# Mutating a minibinder against 8-oxo-dGTP diphosphatase

The target was 8-oxo-dGTP diphosphatase from Actinomycetota.

Target sequence: MTGVVVGAAIIRAGRVLAQQRSFPSECAGRWEFPGGRVEPGESERAAVVRECHEELGVAVSPGRLIGGDLPLANGMVLRVYTASLDDPASEPAAVEHRAVRWVAASELDELPWLDADLALLPDLRALLS

Starting binder sequence: QEDLEAYLDIRGMDSLIRRHLRKKGKSMSQFSPEELDRIWNALYAEVKAEIAAARKAAKKKAA

The predicted pose of the binder on its target:
Amino acid sequence: MTGVVVGAAIIRAGRVLAQQRSFPSECAGRWEFPGGRVEPGESERAAVVRECHEELGVAVSPGRLIGGDLPLANGMVLRVYTASLDDPASEPAAVEHRAVRWVAASELDELPWLDADLALLPDLRALLS
Amino acid sequence: QEDLEAYLDIRGMDSLIRRHLRKKGKSMSQFSPEELDRIWNALYAEVKAEIAAARKAAKKKAA
Repeated sequence: MTGVVVGAAIIRAGRVLAQQRSFPSECAGRWEFPGGRVEPGESERAAVVRECHEELGVAVSPGRLIGGDLPLANGMVLRVYTASLDDPASEPAAVEHRAVRWVAASELDELPWLDADLALLPDLRALLS
Repeated sequence: QEDLEAYLDIRGMDSLIRRHLRKKGKSMSQFSPEELDRIWNALYAEVKAEIAAARKAAKKKAA
């Protein structure tokens, strides 16, 4: 079975939520979308919901897959789903990260993304336009 | 029989670290980034070794 990591592109008011890593040292300061591994017996959509709760403290509703299978090392893929906040007034918090930021389409290129997440930017730009 | 290769991704390793600390009654927020970096590297090395052993066993079976 090919390894799958899921991510969430949480959209609000024409912006996508990104989070800045604090560790490990090789990745500190780089930006990514929330996400993680799919656990045994868990669907990809359920993993998105769980990871957003764990990493940001918010409840989300996953939408559709964007960008297809994004390659990761060793034959693994990153699969990113759009998502919306269940409570639009909730504020994502940097629970495990250095920072969080709501990023407009025109701002996407300003951030030093992880390589895998960088590959999603064209699809995000199209979505946010 | 877990999907260990998903842990090799940076976000997959976050899940492993969280689970590792939870077994000890701890959370990631209790540690500095420098401490988490050390834990990350130690667990990453363990995962890499386990995957290498599994690949060696699989190659032997296919031969």

All structures and outcomes were computed, so statements about binding describe predicted interfaces that no experiment has checked.

## Glutamate 2 to lysine and aspartate 3 to proline

The first mutant changed the binder's Glu2 and Asp3, which both grazed target Arg37. Its predicted binding was about level with that of the starting design, which was retained. Neither new residue held a steady contact, suggesting that this end of the chain contributed little.

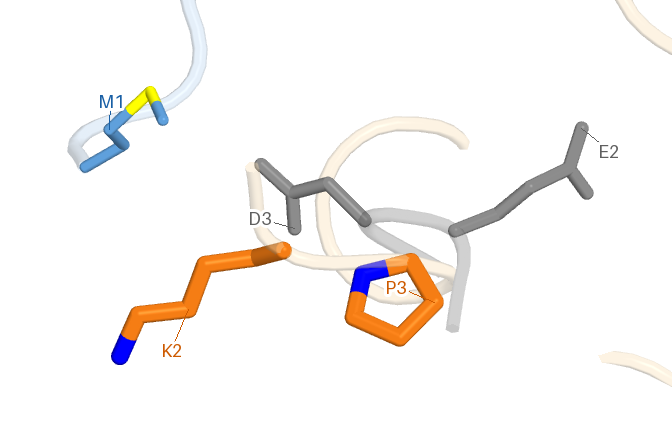
Glutamate 2 to lysine and aspartate 3 to proline near target Met1, with old side chains gray, new ones orange and target residues blue. The close-ups each come from a single predicted structure, whose polar contacts are dashed; a bond that most other predictions lack is treated as absent in the text.

## Asparagine 41 to histidine

Asn41, in the binder's third helix, only just reached target Glu26. With histidine there, the mutant came out ahead in the prediction and became the best design so far. His41 formed a hydrogen bond to Glu26, probably because its ring could place a donor closer to the carboxylate.

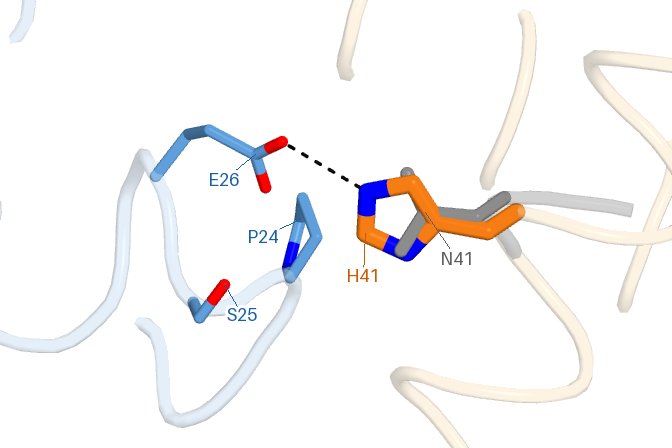
Asparagine 41 to histidine, beside target Pro24, Ser25 and Glu26.

## Glutamate 5 to alanine and aspartate 37 to tyrosine

The binder's Glu5, in the first helix, brushed target Asn74 and Met76. Its Asp37, in the third, hydrogen-bonded to the backbone and side chain of target Ser25, close to the like-charged Glu26. The double mutant was expected to be a far weaker binder and was discarded. It could not be placed reliably on the target, leaving no contacts to show which mutation was responsible.

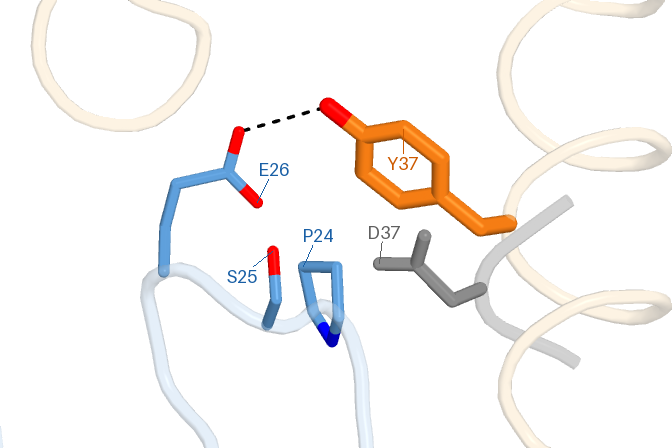
Aspartate 37 to tyrosine, with target Pro24, Ser25 and Glu26.

## Isoleucine 17 to histidine

In the binder's second helix, Ile17 lightly touched target Phe23. Histidine was expected to reduce affinity, so isoleucine stayed. Although His17 packed against Phe23, binder Arg11 and Arg18 lost some of their packing on the target. The polar ring may have shifted the helix that carried them.

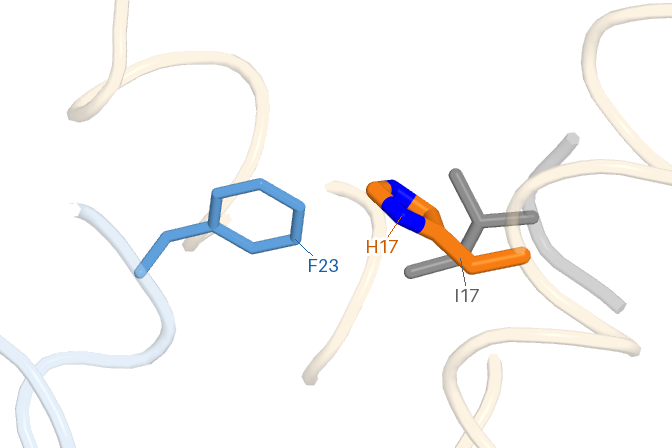
Isoleucine 17 to histidine, next to target Phe23.

## Serine 15 to glutamine

Ser15, on the same binder helix, hydrogen-bonded to the backbone of target Arg37. Glutamine left predicted affinity essentially unchanged and was not adopted. The longer side chain preserved that bond, lay against Arg37 and added a hydrogen bond to target Glu39. These contacts did not explain the lack of gain.

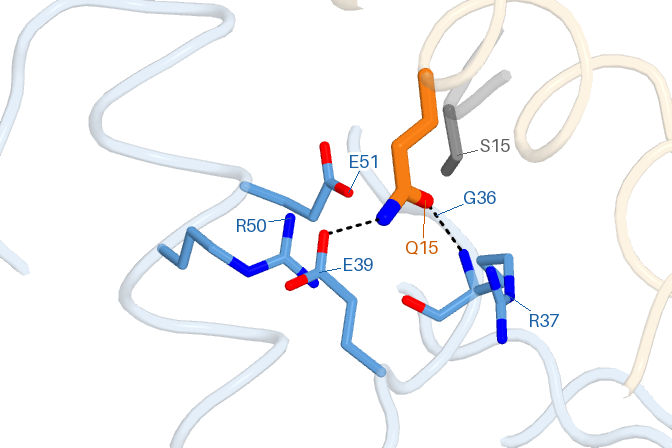
Serine 15 to glutamine, near target Arg37, Glu39 and Glu51.

## Methionine 28 to isoleucine

The binder's loop residue Met28 rested on target Phe23 and Glu96. The isoleucine mutant roughly tied with the best design so far in the prediction and was set aside. Ile28 touched the same partners, so either hydrophobic side chain seemed adequate.

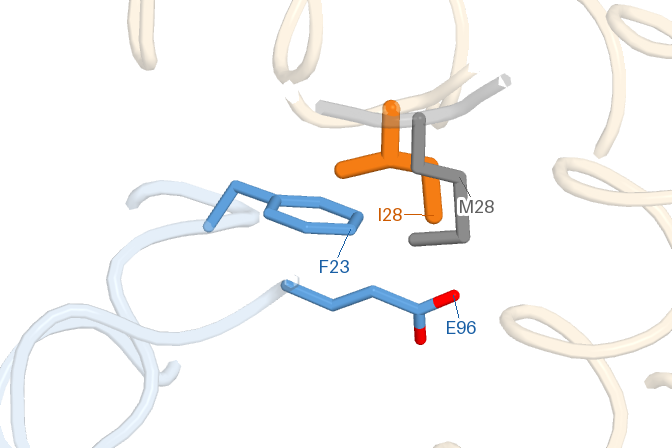
Methionine 28 to isoleucine, with target Phe23 and Glu96.

## Lysine 23 to alanine

Lys23, in the binder's second helix, had no lasting contact with the target. Trimming it to alanine made no real difference to predicted binding, and lysine remained. Ala23 also lacked a partner, consistent with a position outside the interface.

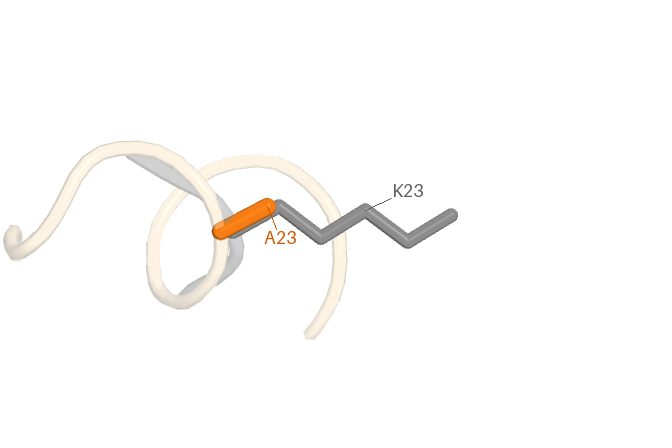
Lysine 23 to alanine, with no target residue near enough to draw.

## Glutamate 5 to alanine

Binder Glu5, on the fringe of target Asn74 and Met76, was now mutated alone. Expected affinity held steady, and the mutation was not kept. Ala5 merely skimmed Met76. This implicated aspartate 37 to tyrosine in the earlier large loss, plausibly because a bulky ring could not reproduce the hydrogen bonds to target Ser25.

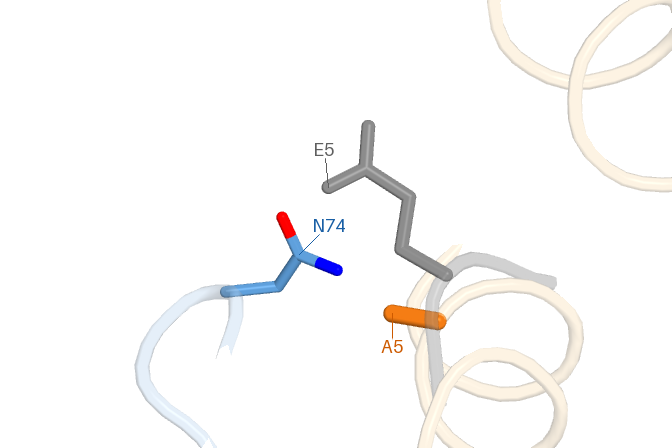
Glutamate 5 to alanine, beside target Asn74.

## Aspartate 14 to histidine

Asp14, in the binder's second helix, formed a salt bridge with target Arg21 but sat near the negative charge of target Glu32. The histidine mutant was expected to be a far stronger binder and became the best design so far.

His14 hydrogen-bonded to target Arg21 and Glu96 and packed against Arg21 and Phe23, while binder Arg18 gained packing on Glu96. Relief of charge repulsion, together with a ring able both to bond and to pack, probably outweighed the lost salt bridge.

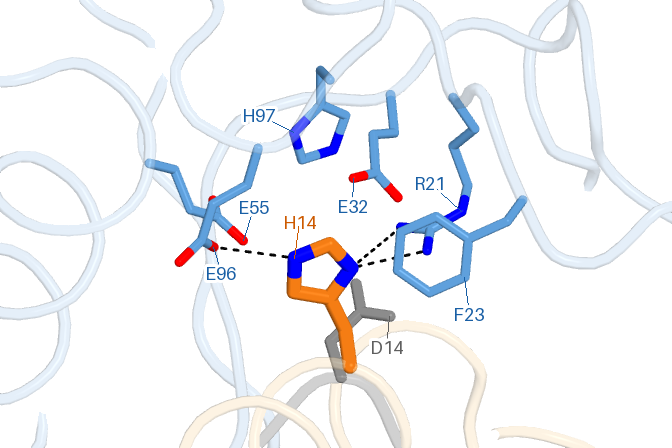
Aspartate 14 to histidine, among target Arg21, Phe23, Glu32 and Glu96.

## Alanine 6 to valine and serine 15 to glutamine

Ala6, in the binder's first helix, scarcely reached target Arg37 and Met76, while binder Ser15 now hydrogen-bonded to target Glu51. Together the mutations were expected to enhance affinity, and both were carried forward.

The larger Val6 packed against Arg37 and Met76. Gln15 lay along Arg37, bonding to its backbone and to target Glu39. Glutamine alone had been neutral, which hinted at valine, but that comparison preceded His14 and could not settle the credit.

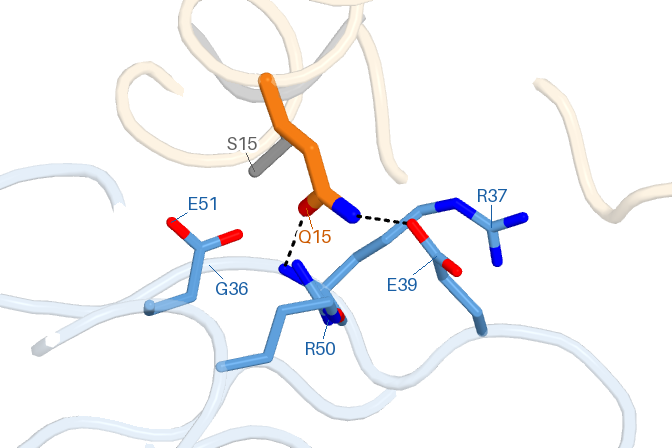
Serine 15 to glutamine in the double mutant, with target Arg37, Glu39 and Glu51.

## Isoleucine 10 to tyrosine and arginine 11 to histidine

At the start of the binder's second helix, Ile10 contacted target Arg21, Cys27 and Leu114. Its neighbor Arg11 made salt bridges with target Glu32 and Asp117, hydrogen-bonded to the Phe33 backbone and packed against Val5, Gly35 and Leu78. This mutant came out behind in the prediction and was dropped.

Tyr10 exchanged target Arg21 for Pro24, while His11 kept only Val5. Losing arginine's polar network was a likely cause, although tyrosine's effect was not isolated.

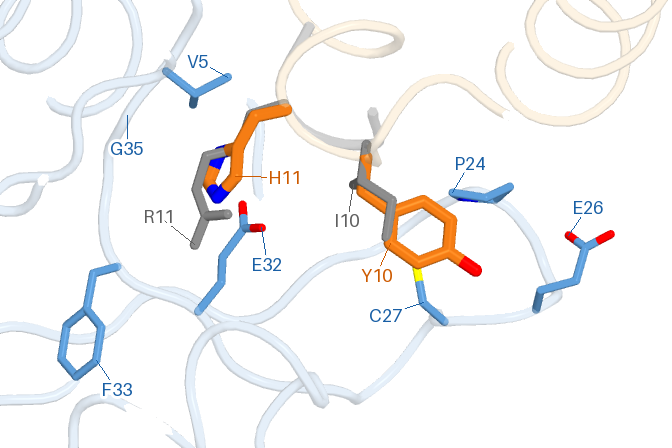
Isoleucine 10 to tyrosine and arginine 11 to histidine, with target Val5, Pro24, Cys27 and Glu32.

## Aspartate 9 to leucine and arginine 11 to glutamine

The binder's loop residue Asp9 lay against target Val5 and Met76, and its Arg11 bridged target Glu32 and Asp117. Replacing both was expected to give a weaker binder, so neither mutation was kept.

Leu9 found no stable partner, Gln11 made only a hydrogen bond to Glu32, and binder Val6 and Tyr7 lost contacts with target Arg37. A neutral amide probably could not replace the salt bridges, though leucine may also have contributed.

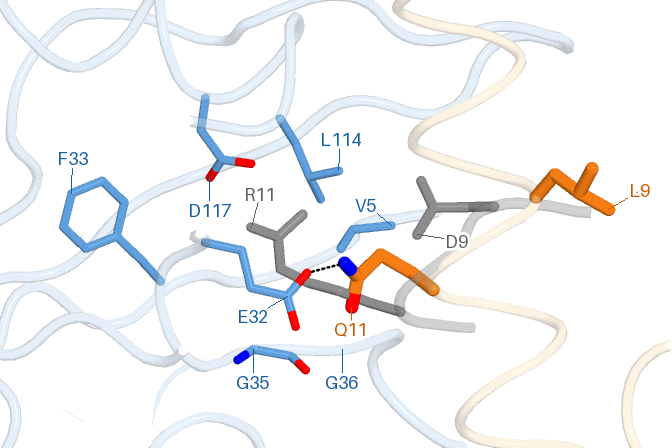
Aspartate 9 to leucine and arginine 11 to glutamine, near target Val5, Glu32 and Asp117.

## Arginine 11 to leucine

This mutant changed only binder Arg11, with its mix of packing, salt bridges and backbone bonding. Predicted affinity fell, and arginine was retained. Leu11 still touched target Val5 and Gly35 but made no polar contacts, and binder Val6 and Tyr7 again lost contacts with target Arg37. All three replacements suggested that this acidic site preferred a long, positively charged side chain.

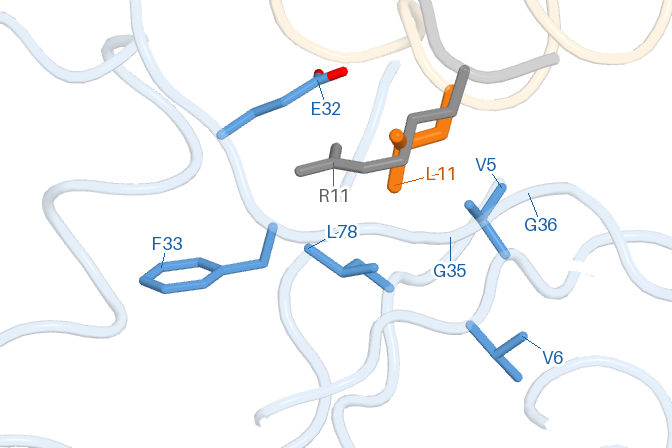
Arginine 11 to leucine, among target Val5, Glu32, Gly35 and Leu78.

## Tryptophan 40 to valine

Trp40, in the binder's third helix, packed against target Phe23 and Pro24. The valine mutant came out far behind in the prediction and was rejected. Val40 touched the same residues, but presumably covered much less of their surface than the broad indole ring had. Binder Val6 and Tyr7 also lost contacts, hinting at a wider shift in the pose.

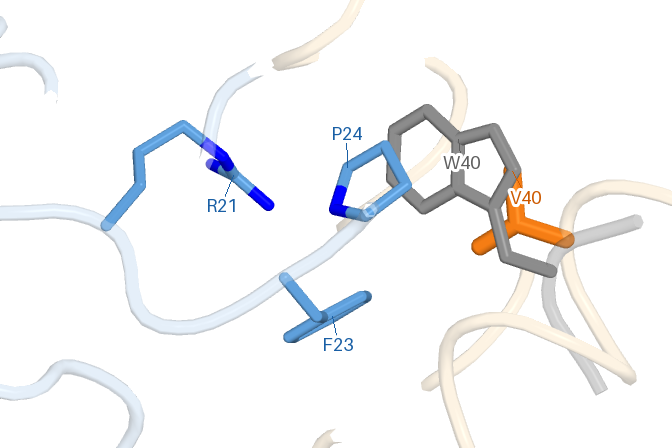
Tryptophan 40 to valine, beside target Arg21, Phe23 and Pro24.

## Aspartate 9 to threonine and methionine 28 to isoleucine

Two binder loop residues changed together: Asp9, which touched target Val5 and Met76, and Met28, which touched target Phe23 and Glu96. Expected to be a stronger binder, this mutant became the best design so far.

Thr9 added target Leu72 to its partners, whereas Ile28 matched methionine's contacts. Since isoleucine alone had earlier been neutral, the likelier explanation was that a small, uncharged threonine suited the hydrophobic patch better than a carboxylate did.

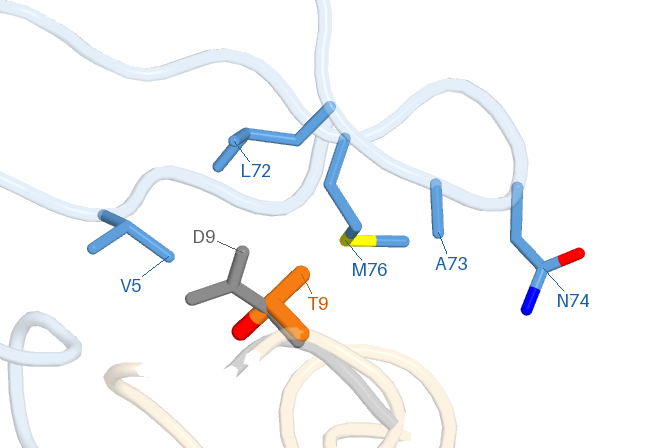
Aspartate 9 to threonine, with target Val5, Leu72 and Met76.

## Aspartate 3 to asparagine and isoleucine 28 to methionine

Asp3, in the binder's first helix, now formed a salt bridge with target Arg37, while binder Ile28 rested on target Phe23 and Glu96. The prediction scarcely moved when both were mutated, and the best design so far stood. Asn3 made only glancing contacts, and Met28 kept isoleucine's partners. Tolerance of methionine's return supported threonine as the source of the preceding gain.

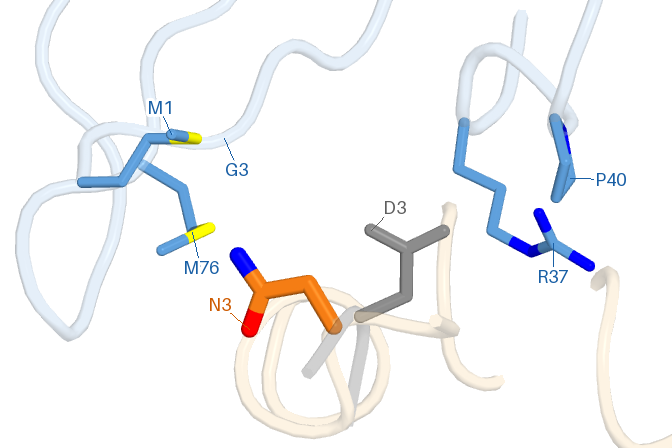
Aspartate 3 to asparagine in the double mutant, near target Met1, Gly3, Arg37 and Met76.

## Aspartate 3 to asparagine

Binder Asp3, paired with target Arg37, was then replaced alone. The mutant was expected to bind about equally well and was not adopted. Asn3 gave up the salt bridge and brushed the target's first three residues and Met76, suggesting that this peripheral charge pair was worth little.

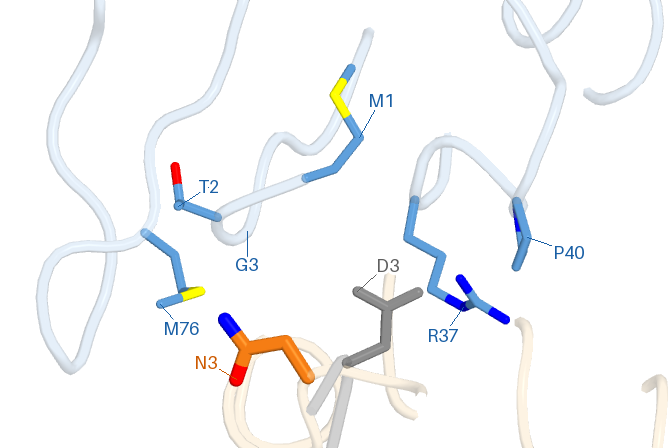
Aspartate 3 to asparagine, near target Met1, Thr2, Gly3, Arg37 and Met76.

## The final design and what the target wants

The best design overall carried alanine 6 to valine, aspartate 9 to threonine, aspartate 14 to histidine, serine 15 to glutamine, methionine 28 to isoleucine and asparagine 41 to histidine. Its interface was modelled with confidence, and it was expected to be a far stronger binder than the starting design.

Final binder sequence: QEDLEVYLTIRGMHQLIRRHLRKKGKSISQFSPEELDRIWHALYAEVKAEIAAARKAAKKKAA

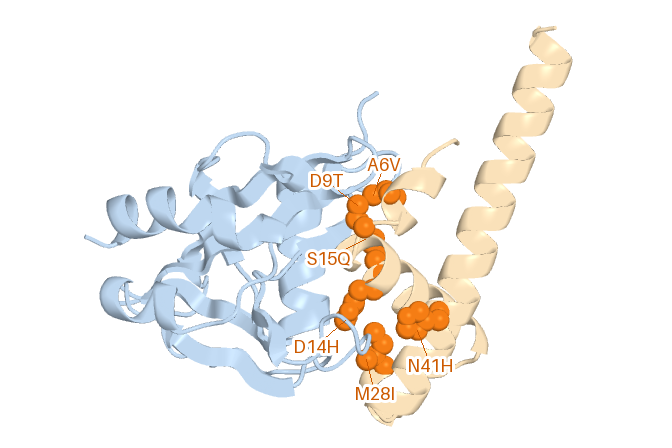
The final complex, with the target pale blue, the binder pale orange and side chains that differ from the start as orange spheres.

The predictions favored a binder anchored by arginine at position 11, reaching target Glu32 and Asp117, and by a large aromatic residue at 40, covering target Phe23 and Pro24. They strongly preferred histidine to aspartate at 14, where a ring could pack and hydrogen-bond without bringing negative charge to acidic neighbors.

Around these, they favored histidine at 41 for target Glu26, apparently a small hydrogen-bond acceptor at 37 for target Ser25, and probably a small, uncharged residue at 9 for the target's Val5, Leu72 and Met76 patch. Valine at 6 and glutamine at 15 helped as a pair around target Arg37.

The predictions argued against replacing binder Arg11, shrinking Trp40, or placing tyrosine at 37 or histidine at 17. They were largely indifferent to the mutations tried at binder positions 2, 3, 5, 23 and 28.